Student: The target is a DivIVA domain-containing protein from Microbacterium.

Target sequence: MRSGDIRLKQFGEGPTGLFRFFSERFQADEVDEFLEQCARSLEAGERGFANAPLRGDDIVVKQFRYTRVGRGYDPDEVDDYLDEIVVALREYEMPTEAAEA

Starting minibinder: MKKKKKKKKKRKAKRKKLLLKEAARIMSLINHYIKEITGYLALLKIAVSAGDEKLAKETKEMIAKSVAKAEKRIAHYMEVMEELNQ

Structure prediction before any mutation:
Amino acid sequence: MRSGDIRLKQFGEGPTGLFRFFSERFQADEVDEFLEQCARSLEAGERGFANAPLRGDDIVVKQFRYTRVGRGYDPDEVDDYLDEIVVALREYEMPTEAAEA
Amino acid sequence: MKKKKKKKKKRKAKRKKLLLKEAARIMSLINHYIKEITGYLALLKIAVSAGDEKLAKETKEMIAKSVAKAEKRIAHYMEVMEELNQ
């Protein structure tokens, strides 16, 4: 995956109709903002820059707010996509021991 | 060497702290799906009691999807717990 793919990613908004009242979703603005940081981090790796805003570990621990109001994304789709980003981003990262030296 | 042993212990503690945060994130997802399943089960009861066969069928499908998502995240949670036990 490339940084440009992240900027084009579209998520389902979860269940439709009556079922949406029983299904909270991740707040879309929060997800979009975080994904831009992910894209910048992957872009830094792609270009060989040392200024990535996020490491894979930052993505692994990220929690989003659940919402029933406004635009929201399916939490399962977001979580699966973040896992793909972690794998891609970690390919540019130094081993933990080397990074701490 | 004491310095090398102290650095290794600090890295292990940092890794463990990270895994605990990941486990908390995964548990949040699991709880989300459990809450969703509980709500859908209540809706299923209403649909069946009303004789609404279309709603009952659709609700069963939503329950199955949420159960599958919960199972996937439970498996992930157990993997993280396994790494914590190492």
């Amino acid at each position: 995956m490339r940084s440009g793919d992240i900027r084009l990613k579209q998520f389902g908004e979860g269940p439709t109709g009556l079922f949406r009242f029983f299904s909270e979703r991740f707040q879309a603005d929060e997800v979009d903002e975080f994904l831009e940081q992910c894209a910048r981090s992957l872009e830094a790796g792609e270009r060989g820059f040392a200024n990535a805003p996020l490491r894979g570990d930052d993505i692994v621990v990220k929690q989003f707010r659940y919402t029933r109001v406004g635009r929201g994304y399916d939490p399962d789709e977001v979580d699966d996509y973040l896992d793909e980003i972690v794998v891609a981003l970690r390919e540019y990262e130094m081993p933990t021991e080397a990074a701490e030296a | 060497m004491k310095k090398k042993k102290k650095k290794k212990k600090k890295r292990k503690a940092k890794r463990k702290k990270l895994l605990l945060k990941e486990a908390a994130r995964i548990m949040s997802l699991i709880n989300h799906y459990i809450k969703e399943i509980t709500g859908y089960l209540a809706l299923l009861k209403i649909a069946v009691s009303a004789g609404d066969e279309k709603l009952a069928k659709e609700t069963k499908e939503m329950i199955a999807k949420s159960v599958a998502k919960a199972e996937k995240r439970i498996a992930h949670y157990m993997e993280v717990m396994e790494e914590l036990n190492q």

Every structure and outcome here is a computed prediction, and none rests on a binding measurement.

The first step is R11E in the binder, whose arginine lies against target E97 and forms a salt bridge with E100. What happens?

Tutor: Predicted binding stays about the same, and the starting design remains the current lead. E11 has no lasting contact with the target. Since even reversing the charge is tolerated, that salt bridge probably contributes little.

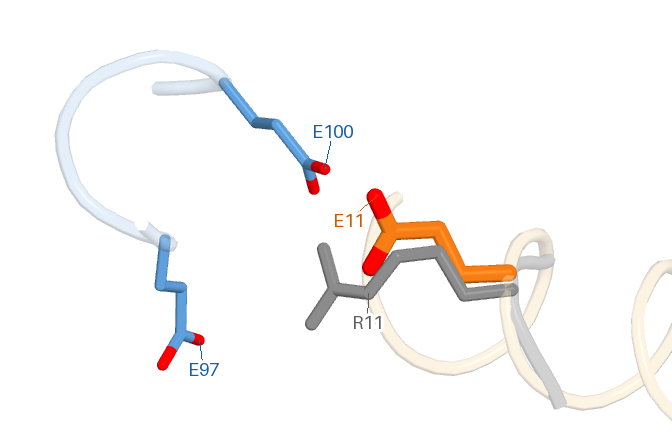
R11E is shown near target E97 and E100, with the old side chain in gray, the new one in orange and target residues in blue. Dashes in these pictures mark polar contacts in a single prediction; the text goes by what most predictions agree on, which may be fewer bonds.

Student: What about R25A? This arginine in the binder's first helix touches target V61, K62 and Q63, hydrogen-bonds to the V60 backbone and pairs with D79.

Tutor: The modelled interaction gets stronger, making this the current lead. A25 keeps only the contacts with V61 and Q63, but new hydrogen bonds appear elsewhere: a backbone-mediated one between binder S28 and target Y66, and one from binder Y33 to target D76. A small side chain may let the helix settle more comfortably.

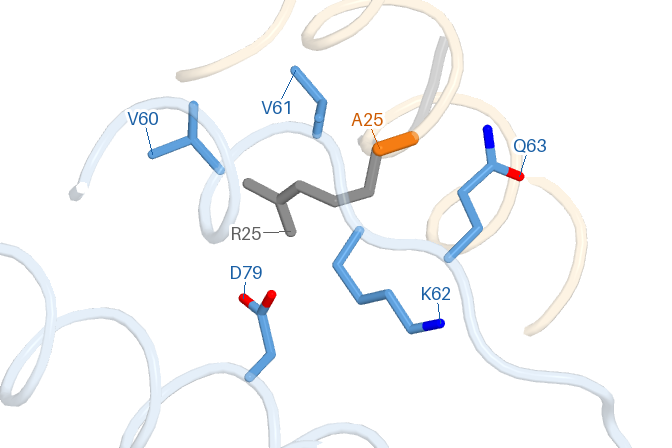
R25A is shown with target V60, V61, K62, Q63 and D79.

Student: In the binder's second helix, E58 rests on target F19, and K72 makes salt bridges with D76 and D80. How does E58G/K72L fare?

Tutor: Predicted binding is much weaker, and both replacements are dropped. The variant has no reliable placement on the target, so its contacts cannot be read. Glycine may loosen the helix, and leucine cannot pair with aspartates, but this step does not separate those effects.

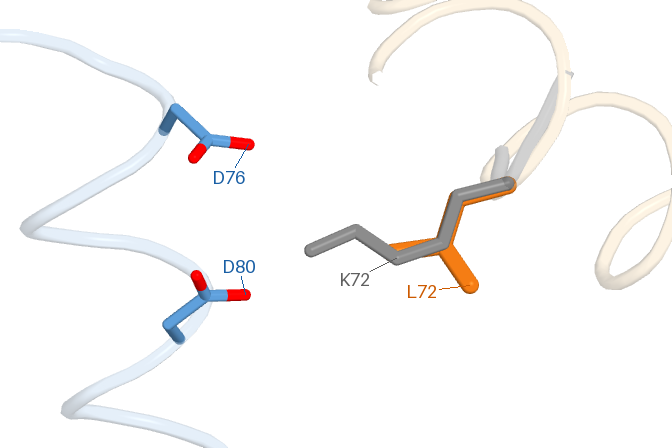
K72L is laid onto the earlier design's pose, beside target D76 and D80.

Student: And M62H/H76R? Binder M62 sits against target P15 and F19, while binder H76 has no persistent contact.

Tutor: This pair strengthens the modelled interaction and joins R25A in the current lead. H62 touches the same residues as the methionine did, and R76 makes no stable contact in this model. Binder R73 now lies against target D76 and hydrogen-bonds to its backbone, while binder Y33 gives up its recently gained bond. Extra positive charge may suit the nearby aspartates, though neither replacement can be credited alone.

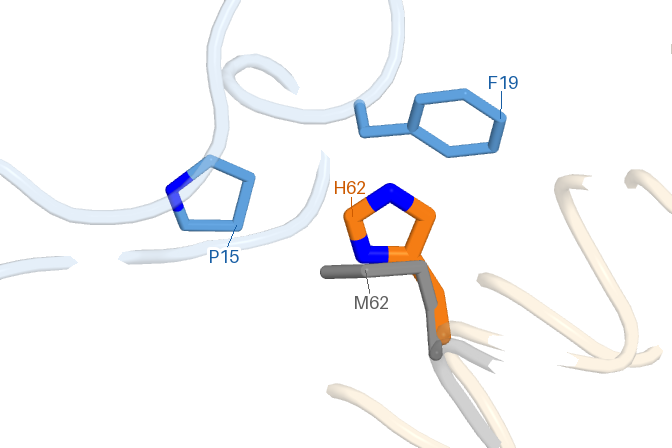
M62H is shown with target P15 and F19.

Student: Binder K16 makes no regular contact with the target. What does K16R do?

Tutor: It leaves predicted binding essentially unchanged and is not kept. Arginine preserves the charge and finds no partner either.

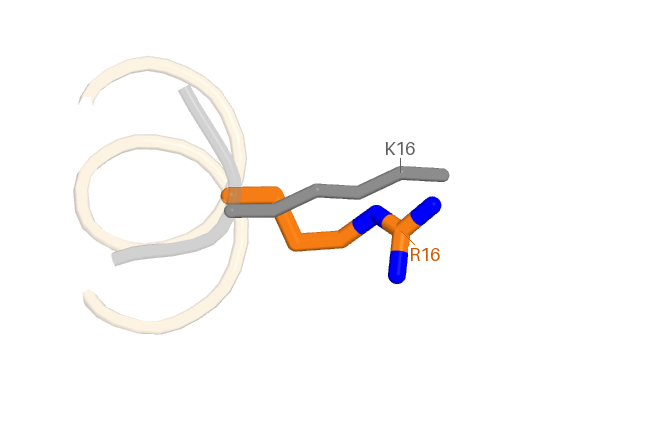
K16R is shown with no target residue close enough to draw.

Student: How about L43M, where the binder's leucine nestles against target L18, F19 and F22?

Tutor: The modelled interaction is about as strong as before, so the current lead keeps leucine. Methionine reaches the same hydrophobic residues, and its flexible, nonpolar chain seems an adequate substitute. Binder R73 loses its hydrogen bond to the target D76 backbone at no evident cost.

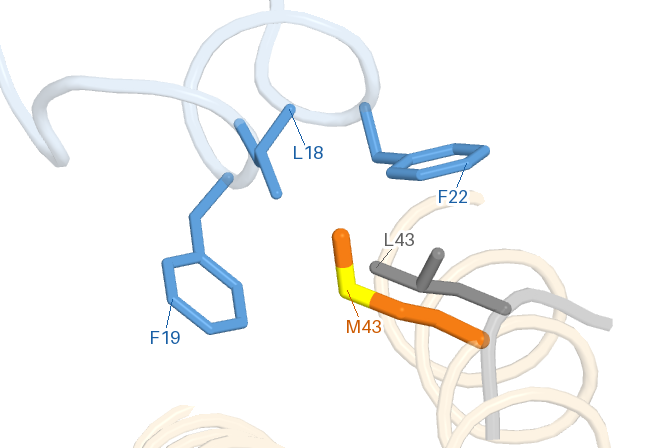
L43M is shown with target L18, F19 and F22.

Student: Then A25S/L43F? Binder A25 touches target V61 and Q63, and L43 sits on that hydrophobic patch.

Tutor: Predicted binding becomes far weaker, and the pair is discarded. S25 keeps alanine's contacts and adds a hydrogen bond to the target K62 backbone. F43 still meets target F19 and F22 but misses L18. Elsewhere, binder K69 and K72 gain salt bridges, while the S28 bond to target Y66 and the packing of R73 on target D76 disappear. A rigid ring may fit the patch poorly, or serine may be too polar for its site; either could be responsible.

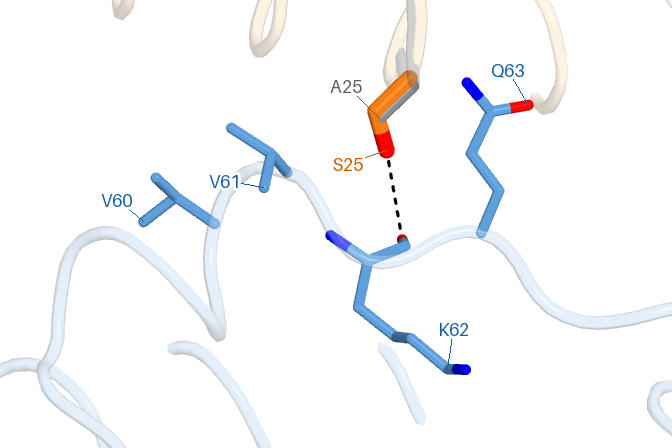
A25S is shown with target V60, V61, K62 and Q63.

Student: Binder R73 forms salt bridges with target D76, D79 and D80, and also hydrogen-bonds to the D76 backbone. What comes of R73Y?

Tutor: A much weaker modelled interaction, so arginine stays. No trustworthy bound arrangement emerges for the variant. Arginine spreads positive charge over a broad tip that can engage neighbouring carboxylates, and neutral tyrosine presumably cannot hold this acidic cluster the same way.

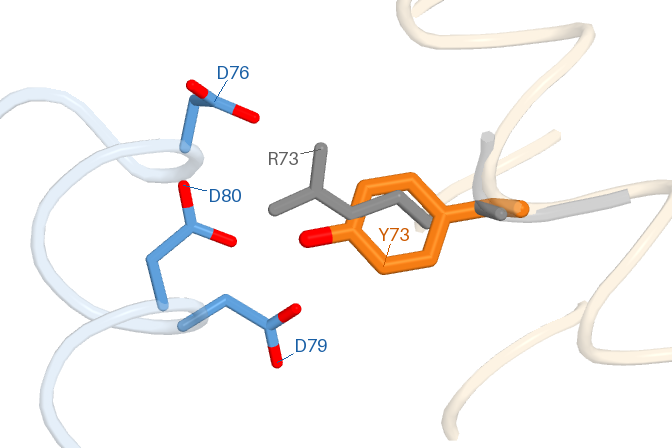
R73Y is laid onto the earlier design's pose, beside target D76, D79 and D80.

Student: What about K7M/R76L? Binder K7 only grazes target E100, and binder R76 has no firm contact.

Tutor: Predicted binding is weaker, and the current lead stands. Neither new side chain engages the target consistently. Binder L29 gains contact with target F26, and binder K72 and R73 gain salt bridges with D76 and D83 respectively, but R73 loses its packing and backbone bond at D76. Removing positive charge near an acidic surface may be the cost, though it cannot be assigned to one position.

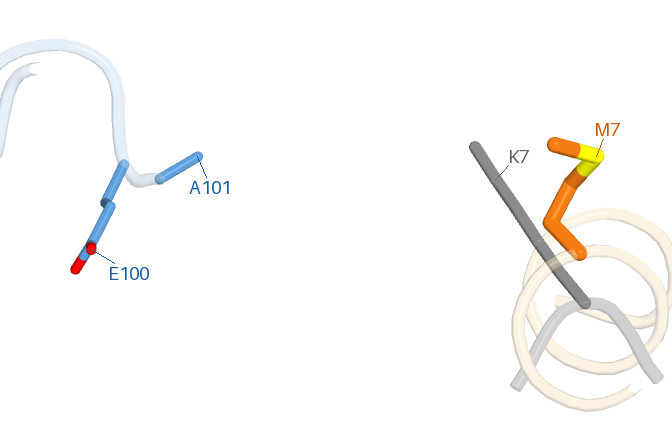
K7M is shown with target E100 and A101.

Student: Binder K35 pairs with target E24 but also lies near the like-charged R68. How does K35L turn out?

Tutor: There is no real change in predicted binding, and lysine is retained. Leucine has no settled contact. Perhaps the lost attraction and the relieved repulsion roughly cancel.

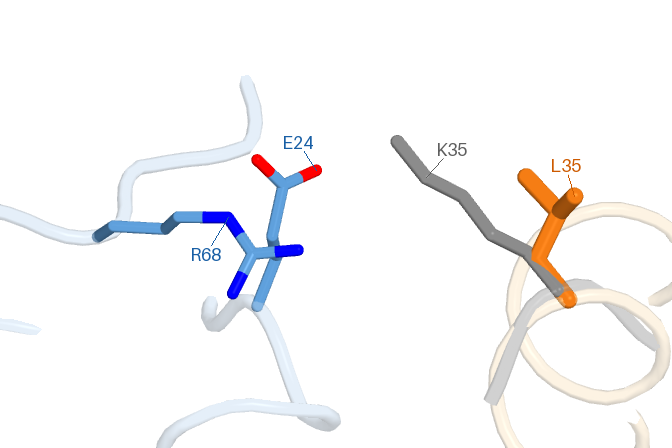
K35L is shown with target E24 and R68.

Student: And K35Y, replacing that same lysine between target E24 and R68?

Tutor: The modelled interaction again holds level, leaving the current lead as it is. Tyrosine finds no lasting partner either. Both neutral replacements suggest that the lysine brings little net benefit.

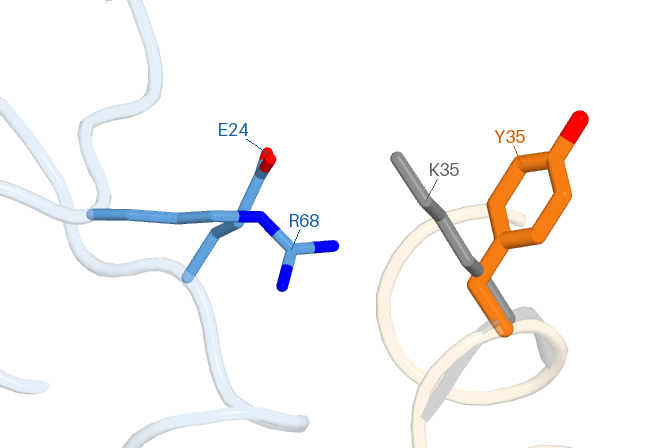
K35Y is shown with target E24 and R68.

Student: Binder H32 lies against target E24, Y66 and P75. What does H32Y give?

Tutor: Weaker predicted binding, so histidine remains. Tyrosine keeps those neighbours and adds a hydrogen bond to the E24 backbone. Target S23 gains a bond from binder Y40 but loses its packing with binder E36. The larger ring may fit less well, although the contacts alone do not account for the loss.

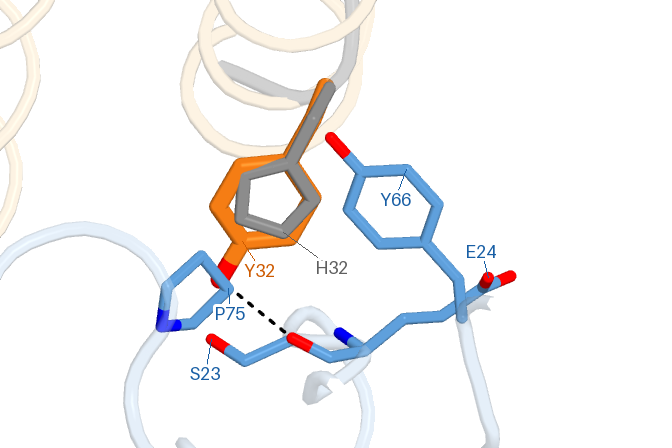
H32Y is shown with target S23, E24, Y66 and P75.

Student: The binder's own L18 touches target D57. What happens with L18Y?

Tutor: The modelled interaction gets far weaker, and the replacement is rejected. Tyrosine still touches D57, but farther away binder S28 loses its bond to target Y66, and binder R73 its packing and backbone bond at target D76. The bulky ring may shift how the whole binder sits.

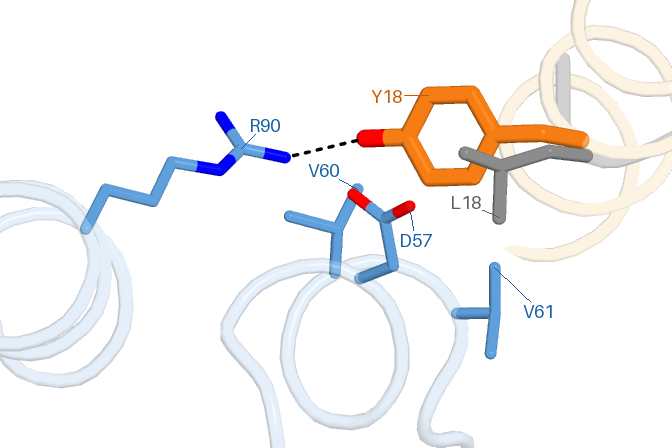
Binder L18Y is shown with target D57, V60, V61 and R90.

Student: In the current lead, binder R11 lies against target E97 and forms a salt bridge with it. What about R11A?

Tutor: Predicted binding hardly moves, and the replacement is not adopted. Alanine loses the contact, which again suggests that this pairing is dispensable.

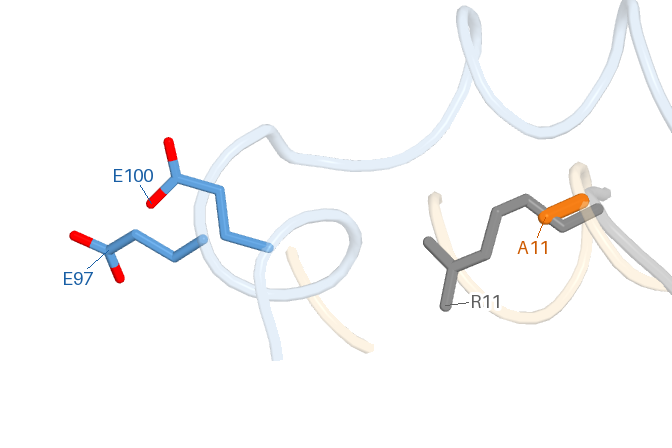
R11A is shown with target E97 and E100.

Student: Binder Y33 hydrogen-bonds to the backbone of target D76. How does Y33E do?

Tutor: Predicted binding is a great deal weaker, so tyrosine stays. The bond is gone, and glutamate puts a negative charge beside D76. Binder R73 also loses its packing and backbone bond there, and binder L43 parts from target L18. Repulsion, together with the missing ring, probably unsettles the interface.

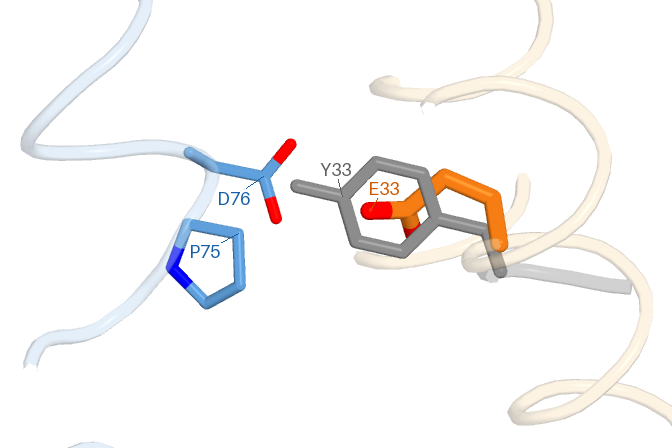
Y33E is shown with target P75 and D76.

Student: What of R11N, replacing the binder arginine that pairs with target E97?

Tutor: The modelled interaction is much the same, as is the current lead's arginine, which stays in place. Asparagine makes no enduring contact. Acidic, small and neutral polar side chains all appear acceptable here.

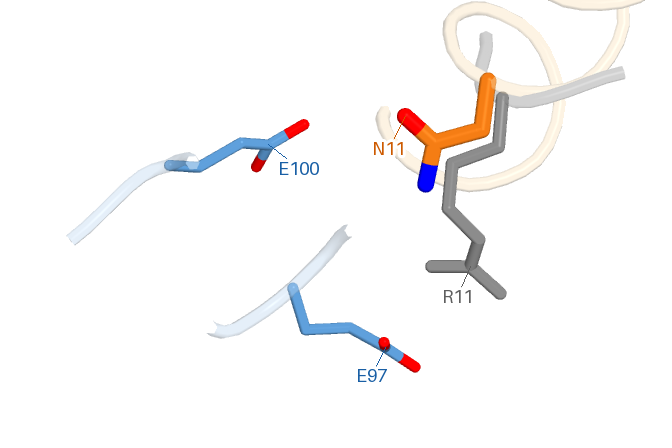
R11N is shown with target E97 and E100.

Student: And H32F, at the binder histidine that touches target E24, Y66 and P75?

Tutor: Predicted binding turns out much weaker, and histidine is kept. Phenylalanine touches the same residues, while binder R73 stops packing against target D76. Taken with H32Y, this suggests a preference for a compact, polar ring. Tyrosine's hydrogen bond may partly offset its size, an option phenylalanine lacks.

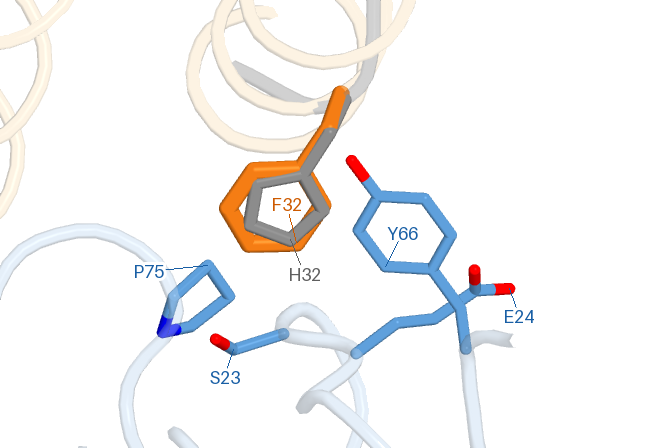
H32F is shown with target S23, E24, Y66 and P75.

Student: Binder L41 has no consistent contact with the target. What does L41E do?

Tutor: The modelled interaction gets stronger, and this variant becomes the current lead. E41 does not engage the target either, and binder S28 loses its bond to target Y66, so the contacts do not explain the gain. An effect on the binder's own structure is possible.

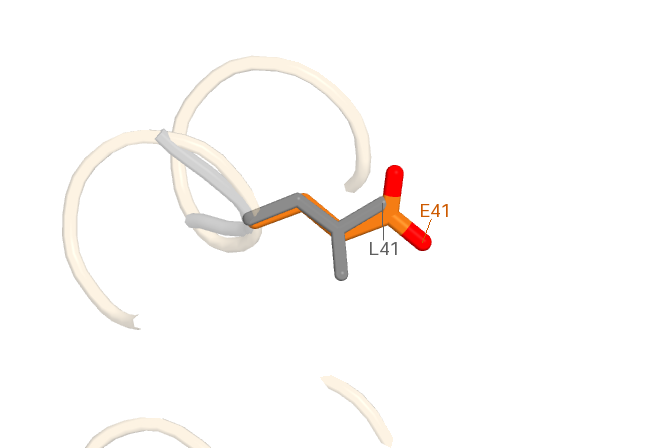
L41E is shown with no target residue near enough to draw.

Student: Which design is best overall?

Tutor: The one carrying R25A/L41E/M62H/H76R. Its predicted binding is far stronger than the starting design's, and its interface is modelled with confidence.

Final sequence: MKKKKKKKKKRKAKRKKLLLKEAAAIMSLINHYIKEITGYEALLKIAVSAGDEKLAKETKEHIAKSVAKAEKRIARYMEVMEELNQ

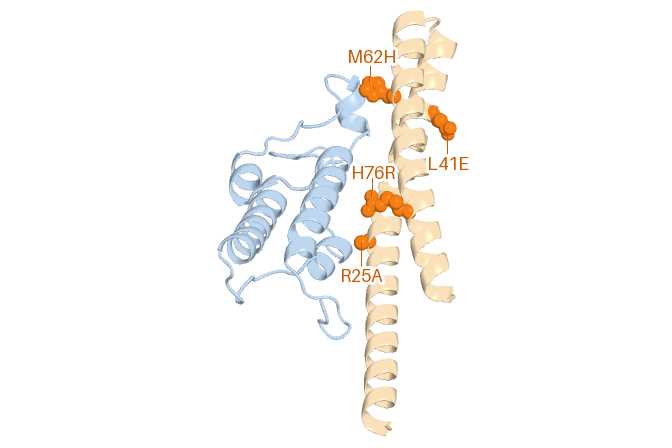
The final complex shows the target in pale blue, the binder in pale orange and the side chains that differ from the start as orange spheres.

Student: What does this target want from a binder?

Tutor: The predictions favor positive charge facing target D76, D79, D80 and D83. Binder R73 has the clearest support, with K72 and R76 also forming salt bridges in the final model. Beside them, binder Y33 bonds to the target D76 backbone, and an acidic residue in its place is best avoided.

The target's hydrophobic patch of L18, F19 and F22 takes leucine or methionine at binder position 43, with binder Y40 and H62 alongside. Against target E24, Y66 and P75, histidine at binder position 32 is favored over tyrosine and especially phenylalanine. Alanine is preferred to arginine at binder position 25, facing target V61 and Q63, and leucine to tyrosine at position 18, facing D57. Glutamate at binder position 41 helps for reasons that remain unclear.

Binder positions 11 and 35 tolerate varied chemistry despite their salt bridges. The predictions chiefly warn against putting larger rings at closely fitted sites and removing positive charge from the aspartate cluster.